Side-chain preferences of a minibinder against a Qipengyuania NTP transferase domain-containing protein

The starting design was a 90-residue minibinder directed at an NTP transferase domain-containing protein from Qipengyuania. All structures and outcomes described here were computed, and none was tested experimentally.

Target sequence: MVLVLAGGDGRRIGGGKPLRKLAGQTLLDHALRMARRWSDGRTIVAGTRHDGGDHDDAVFVEDAGGMGGPLAGLAAGLLGAAQSGAETLLVIPVDAPFLPHDLCDRLRERLDTDASAACALAHSNGRDHPTCSLWQVAEAQAGVESVKAGKNHSLMRLAETVGCVRVEWPTGDEIDPFFNINSAEDLAIAGKMFDQS

Starting design: MKFELLEEKLGKNVKKLKQVYVNIGDTLYRAAIVESGDDYYLVIKFVMNKKNPKAFSPKMFKFKISKEDAEKLIKDPELQKEVVKEILSQ

Predicted complex (target, then binder):
């Protein structure tokens, strides 16, 4: 099962980030296309409402209350995953349209080769990408209860709380597949990247 | 089934073969059958307590088991849950 984190208002990109277009398709459409690579069923979308599209394989959920930021979207996604009987939840952001095809397989392999961790997250170019991550649903839900009672509601705090492992994508001189779109300039860069792929 | 509690860390090349979640009273645990080298382990991790959900801890218990016992527990998740309950009630 896959969760797309579509929250945030995209202020630097002029608002409505999930509906911004890259090569004629919305960022949400790109994220849902990527999610279909890794899901055998429905994809959960948190932090946006989409009334104009036909997304038969997507379930739109509101962010969970009592917490902030991406944690609210993850908590909502974990609830939906648990109700569907899923043991693991892959998380991807709406603002990274070039995620590597082996994202899920490498995160799963790493999680399955660690006895204690309940989270595997992507790492590249010296940065953690906690929005590109695989979670044990039962343990992540428990961790959310602990983290939401505290002051720090970040995904990294949750990952630390439940125990996490990192998976390195060595990019070398290549463009980082975890490139995020946060501004109009980033969207223009992404347009050039898409044309060259 | 015989269980030998281990204090040492498992090696780097572990492989989780089967895991289950089990409630004991108000406490949720994860139990996993783990292969490390030629050896097999039952690993039990505290997940949460319903009456104190803020007190989350990644505390873990490791028990060496025979290959035969590991194979039985992999094939029978309900037996694995029963074994975990027996261990933690002692």

The binder laid its strands and adjoining loops across two regions of the target. Its Val14, Lys16, Arg30, Lys45 and Met60 met the target stretch from Asp112 to Ala117, while its Tyr21, Val47, Met48, Lys54 and Phe56 lay along the target helix bearing Glu139 and Ala142. Each round applied mutations to the best design so far.

Round 1. Lys16Phe + Gln19Thr was predicted to be severely damaging, and the variant could not be placed reliably. Lys16 had rested against target Asp112, with a hydrogen bond between their backbones, and Gln19 had hydrogen-bonded to target Gln136. Phenylalanine offers no positive charge to this acidic stretch, and threonine may have been too short to reach Gln136.

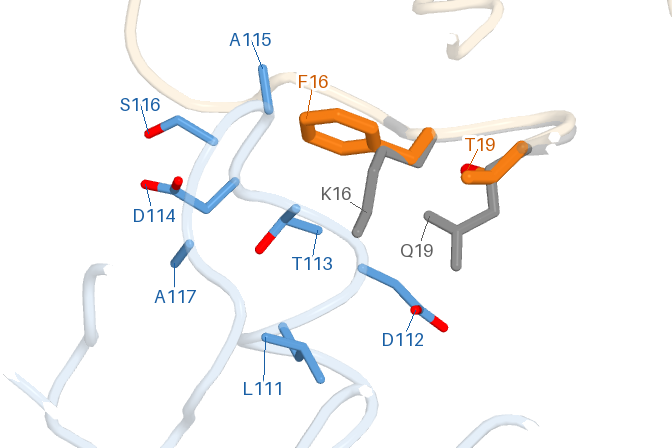
Lys16Phe + Gln19Thr, overlaid on the earlier pose near target Leu111 to Ala117, with old side chains gray, new ones orange and target residues blue. Here and below, any dashes link polar atoms that lie close in one sampled model; the text follows the consensus of the predictions, so the two can differ.

Round 2. With Lys15Ala + Lys45Leu + Pro53Arg + Phe56Leu, predicted binding was much weaker. Lys45 had formed a salt bridge with target Glu139 and hydrogen bonds to the backbone of Ser116 and Val162; leucine merely leaned on Ser116. Leu56 retained target Val162 but lost Ala142 and Thr161. These losses probably outweighed the closer contact of Arg53 with target Glu145.

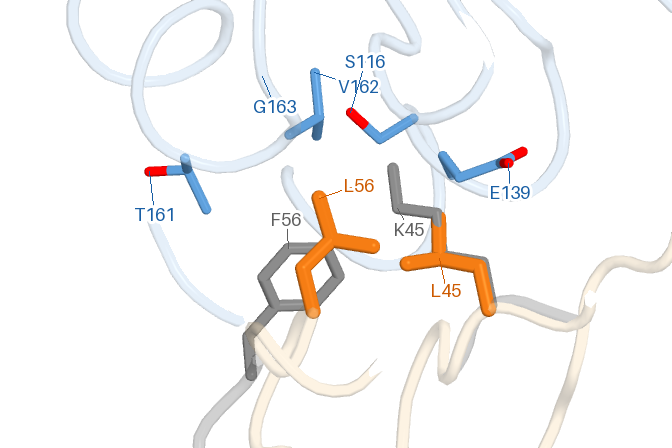
Phe56Leu and Lys45Leu near target Ser116, Glu139, Thr161 and Val162, with the old binder overlaid on the new pose.

Round 3. Gln19Tyr + Val47Glu + Pro53Lys + Met60Tyr gave a far poorer predicted binder, with no dependable binding arrangement. Val47 had sat against target Glu139, so glutamate there may have brought like charges together. The tyrosines might also have crowded target Gln136 and Ser116, previously met by Gln19 and Met60.

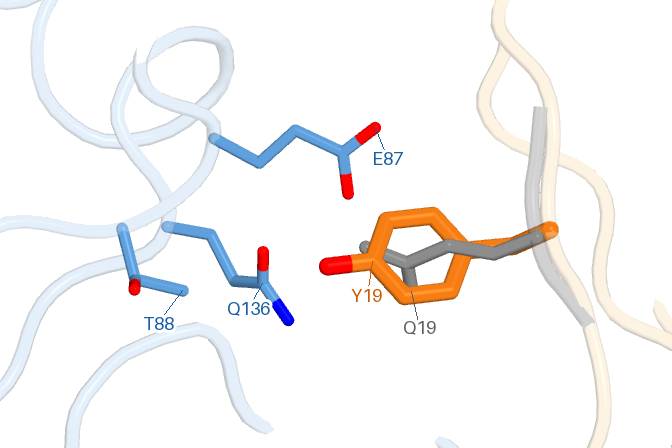
Gln19Tyr, overlaid on the earlier pose beside target Glu87, Thr88 and Gln136.

Round 4. Arg30Lys + Lys45Pro was predicted to be very harmful, leaving the binder's position uncertain. Both original residues had paired with target Glu139 and hydrogen-bonded to the target backbone. Lysine keeps arginine's charge but has fewer hydrogen-bond donors, while proline removes the charge at position 45 and tends to disrupt a strand.

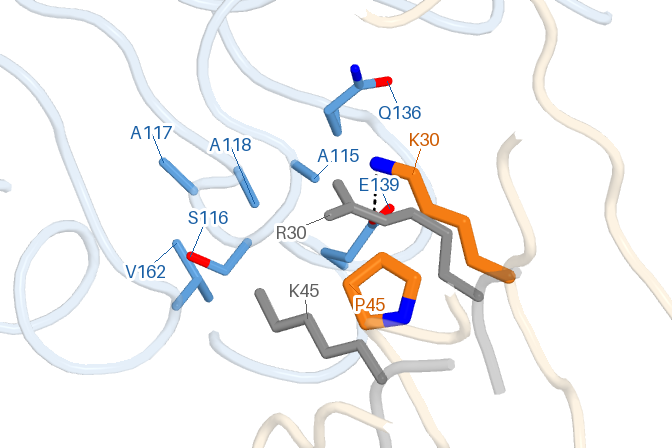
Arg30Lys + Lys45Pro near target Ala115 to Ala118, Glu139 and Val162.

Round 5. After Val14Gly + Gln19Ala, the modelled interaction became much weaker and no convincing complex emerged. Val14 had lain against target Asp114. Glycine removes that surface and may loosen the loop, and alanine cannot reproduce the hydrogen bond from Gln19 to target Gln136.

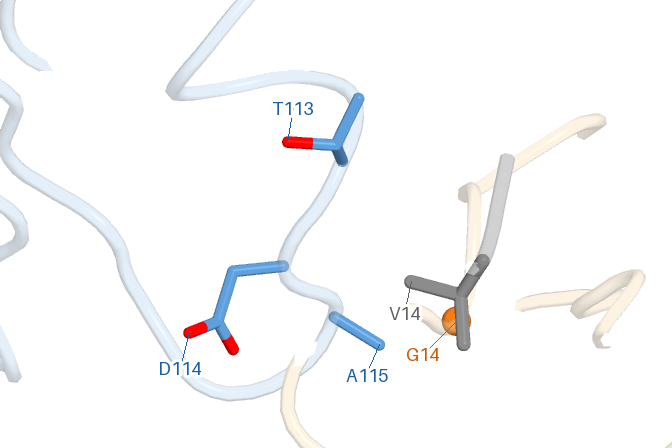
Val14Gly beside target Thr113, Asp114 and Ala115.

Round 6. Val14Gly + Gln19Ala + Phe56Val + Asp76Asn was predicted to be strongly damaging, again without a reliable placement. Valine would cover less of target Ala142, Thr161 and Val162 than Phe56 had, and Asp76 had made no lasting contact. Because the first two mutations had already sufficed for a large loss, this round revealed little about the others. The starting design remained the best so far.

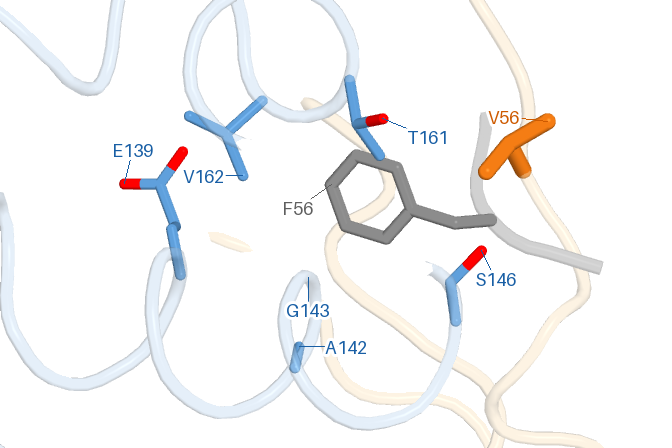
Phe56Val, overlaid on the earlier pose among target Ala142, Thr161 and Val162.

Round 7. Lys12Glu + Leu28Phe was predicted to be advantageous, and both mutations were carried forward. Leu28 had not consistently reached the target, whereas Phe28 settled against target Ala138 and Ala142, whose small side chains leave room for a ring. Position 12 lost a faint contact with target Thr113. The added nonpolar contact was a plausible cause, although neither mutation was tried alone.

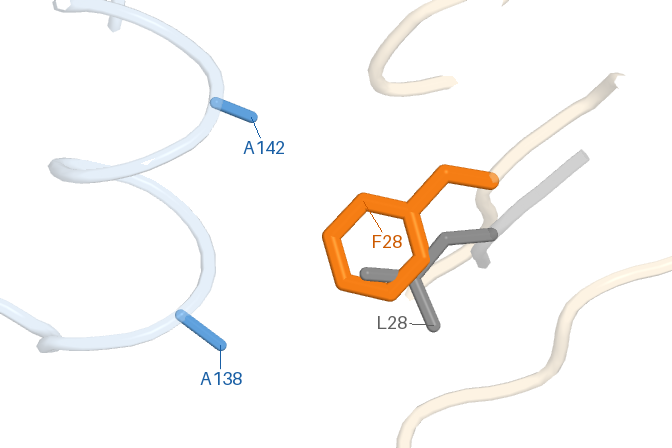
Leu28Phe beside target Ala138 and Ala142.

Round 8. Predicted binding fell sharply with Val14Ala + Lys16Asp + Gln19Val + Tyr21Phe, and the binder's placement became unreliable. Aspartate introduced a negative charge where Lys16 had met target Asp112 and Asp114, probably causing repulsion. Val19 and Phe21 lacked the groups that had hydrogen-bonded to target Gln136 and Glu139, respectively.

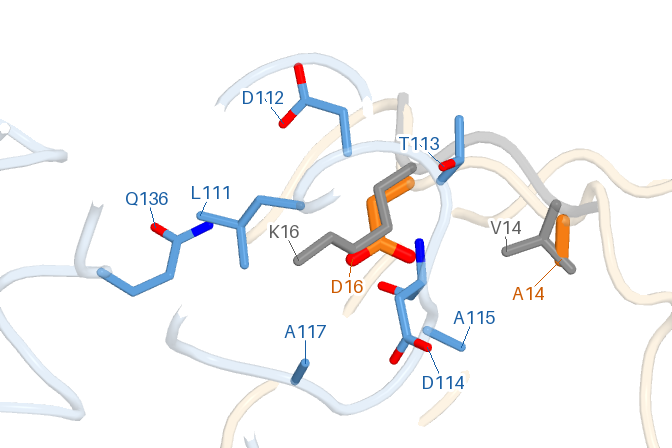
Lys16Asp and Val14Ala, overlaid on the earlier pose along target Asp112 to Ala115.

Round 9. Lys54Glu + Lys62Asn produced a better predicted binder, which became the best design so far. The contacts did not explain why. Lys54 had rested on target Ala149, whereas Glu54 only grazed Ser146 and Ala149, and position 62 had no persistent contact before or after.

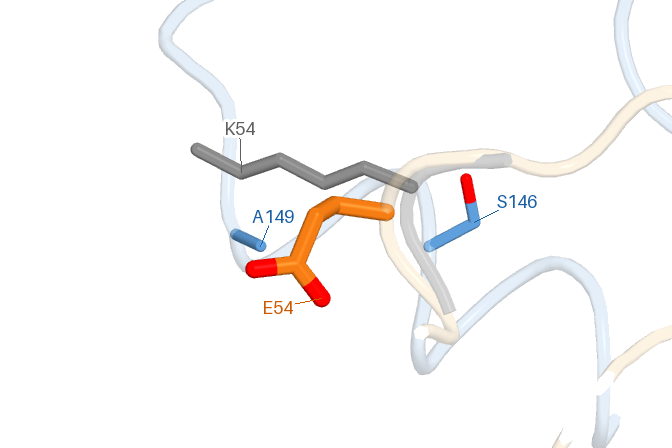
Lys54Glu near target Ser146 and Ala149.

Round 10. Val47Ile + Asp76Asn was predicted to be tolerated, with essentially no change, and was not retained. Isoleucine, a slightly larger branched residue, lay against target Glu139 as valine had, and position 76 remained outside the interface. Binder Arg30 exchanged close packing with Glu139 for a salt bridge, without evident benefit.

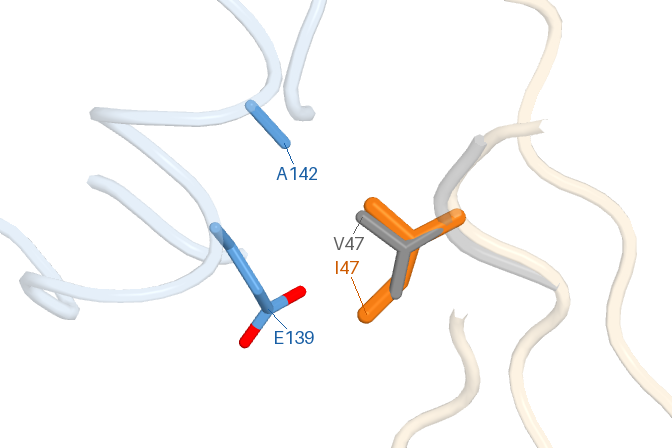
Val47Ile beside target Glu139 and Ala142.

Round 11. For Glu12Met + Val14Ser + Lys16His + Val47Ile, the modelled interaction was far weaker. Ser14 lost valine's backbone hydrogen bond to target Thr113 and its snug fit against Asp114 and Ala115. His16 preserved the backbone bond to target Asp112 but no longer lay against Asp112 or Asp114. Since Ile47 had been tolerated and position 12 made no stable contact, positions 14 and 16 were the likelier causes.

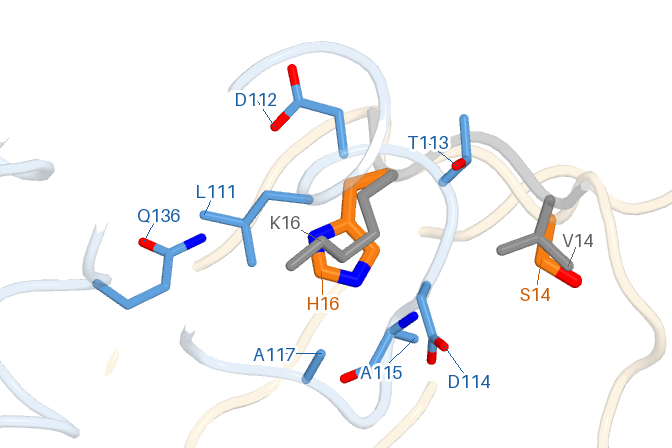
Lys16His and Val14Ser along target Leu111 to Ala115.

Round 12. Gln19Glu + Phe56Tyr was predicted to be harmful, though less so than the preceding round. Glu19 still hydrogen-bonded to target Gln136 but placed a negative charge near Glu139. Tyr56 kept target Ser146, Thr161 and Val162 while losing Ala142 and Gly143, perhaps because its hydroxyl displaced the ring. New hydrogen bonds from binder Lys16 to the target backbone did not compensate.

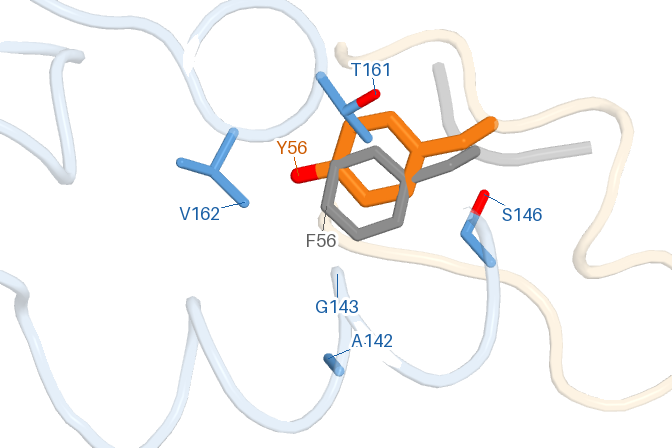
Phe56Tyr among target Ala142, Gly143, Ser146, Thr161 and Val162.

Round 13. Predicted binding was stronger with Val22Leu + Val47Ile + Pro58Asn + Ile74Val, and all four were carried forward. Pro58 had only brushed target Thr161, whereas Asn58 hydrogen-bonded to its backbone, something proline has no donor for. Binder Glu54 also gained a backbone hydrogen bond to target Ser146 and contact with Ala149. Ile47 stayed against target Glu139, and positions 22 and 74 lay outside the interface, making Asn58 a likely but unproven contributor.

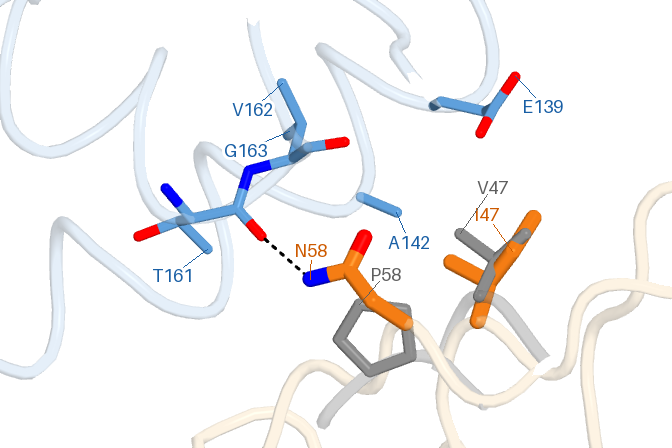
Val47Ile and Pro58Asn near target Glu139, Ala142 and Thr161 to Gly163.

Round 14. Phe28Leu + Arg30Val made a much poorer predicted binder. Leu28 lost target Ala142 and scarcely reached Ala138, and Val30 could not supply arginine's hydrogen bond to the backbone of target Ala115. The bonds from binder Gln19 to target Gln136 and from binder Lys45 to target Val162 also disappeared, suggesting that the disturbance spread across the sheet.

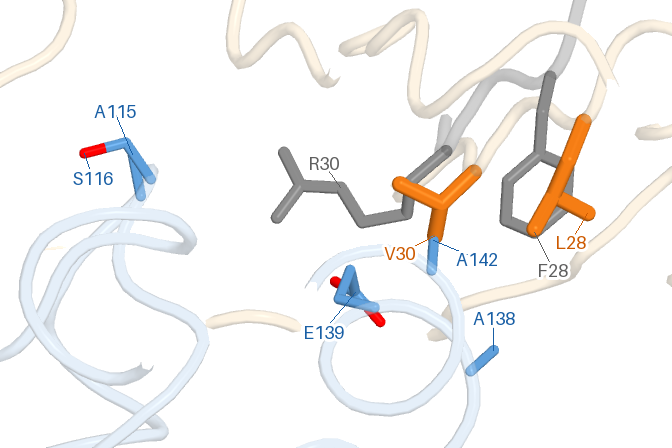
Phe28Leu + Arg30Val near target Ala115, Ala138, Glu139 and Ala142.

Round 15. Ile47Ala + Glu54Phe + Phe56Leu + Asn58Gln was predicted to be highly damaging. Ala47 hardly reached target Glu139, and Leu56 kept Thr161 but lost Ala142, Gly143 and Val162. Phe54 met target Ala149 and Gly150 without the backbone bond to Ser146, while Gln58 bonded to the backbone of Glu160 instead of Thr161. Thinner packing at positions 47 and 56 may explain much of the loss.

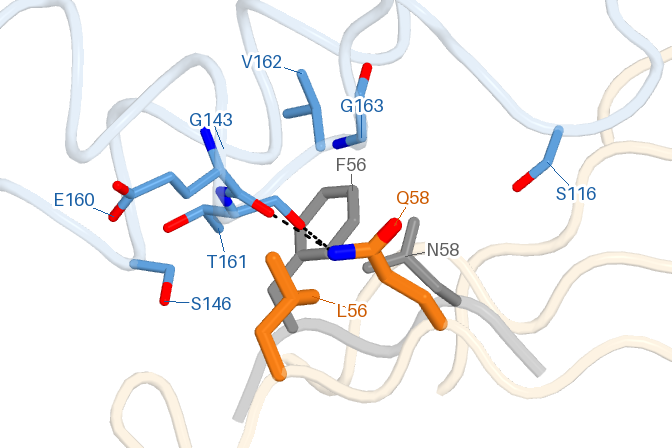
Phe56Leu and Asn58Gln near target Gly143 and Glu160 to Val162.

The best design overall came from round 13 and carried Lys12Glu + Val22Leu + Leu28Phe + Val47Ile + Lys54Glu + Pro58Asn + Lys62Asn + Ile74Val. It was a far better predicted binder than the starting design, and its interface was modelled with confidence.

Final design: MKFELLEEKLGENVKKLKQVYLNIGDTFYRAAIVESGDDYYLVIKFIMNKKNPEAFSNKMFNFKISKEDAEKLVKDPELQKEVVKEILSQ

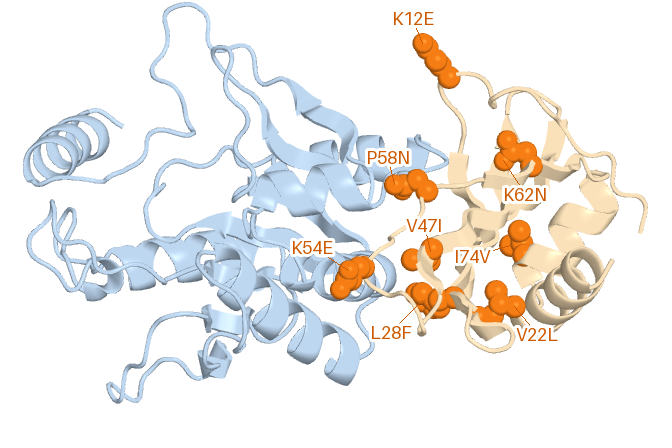
The final complex, with the target pale blue, the binder pale orange and side chains that differ from the start as orange spheres.

Because mutations always came in groups, preferences at individual positions remain inferences. The predictions favored a binder with Val14 and Lys16 against the acidic target stretch around Asp112 and Asp114, a neutral Gln19 bonded to target Gln136, and Tyr21 bonded to target Glu139. They also favored long, basic side chains at binder positions 30 and 45, with arginine reaching the backbone of target Ala115 and lysine linking Ser116, Val162 and Glu139.

Along the target helix, the preferred binder residues were phenylalanine at 28, over Ala138 and Ala142, valine or isoleucine at 47, and phenylalanine at 56, between the helix and Thr161 and Val162. Binder Asn58 added a bond to the target backbone, and Met48 and Met60 supplied nonpolar contact. The predictions argued against placing acidic residues at binder positions 16, 19 and 47, close to the target's carboxylates, shrinking the side chains at 14, 28, 47 and 56, and replacing Arg30 or Lys45.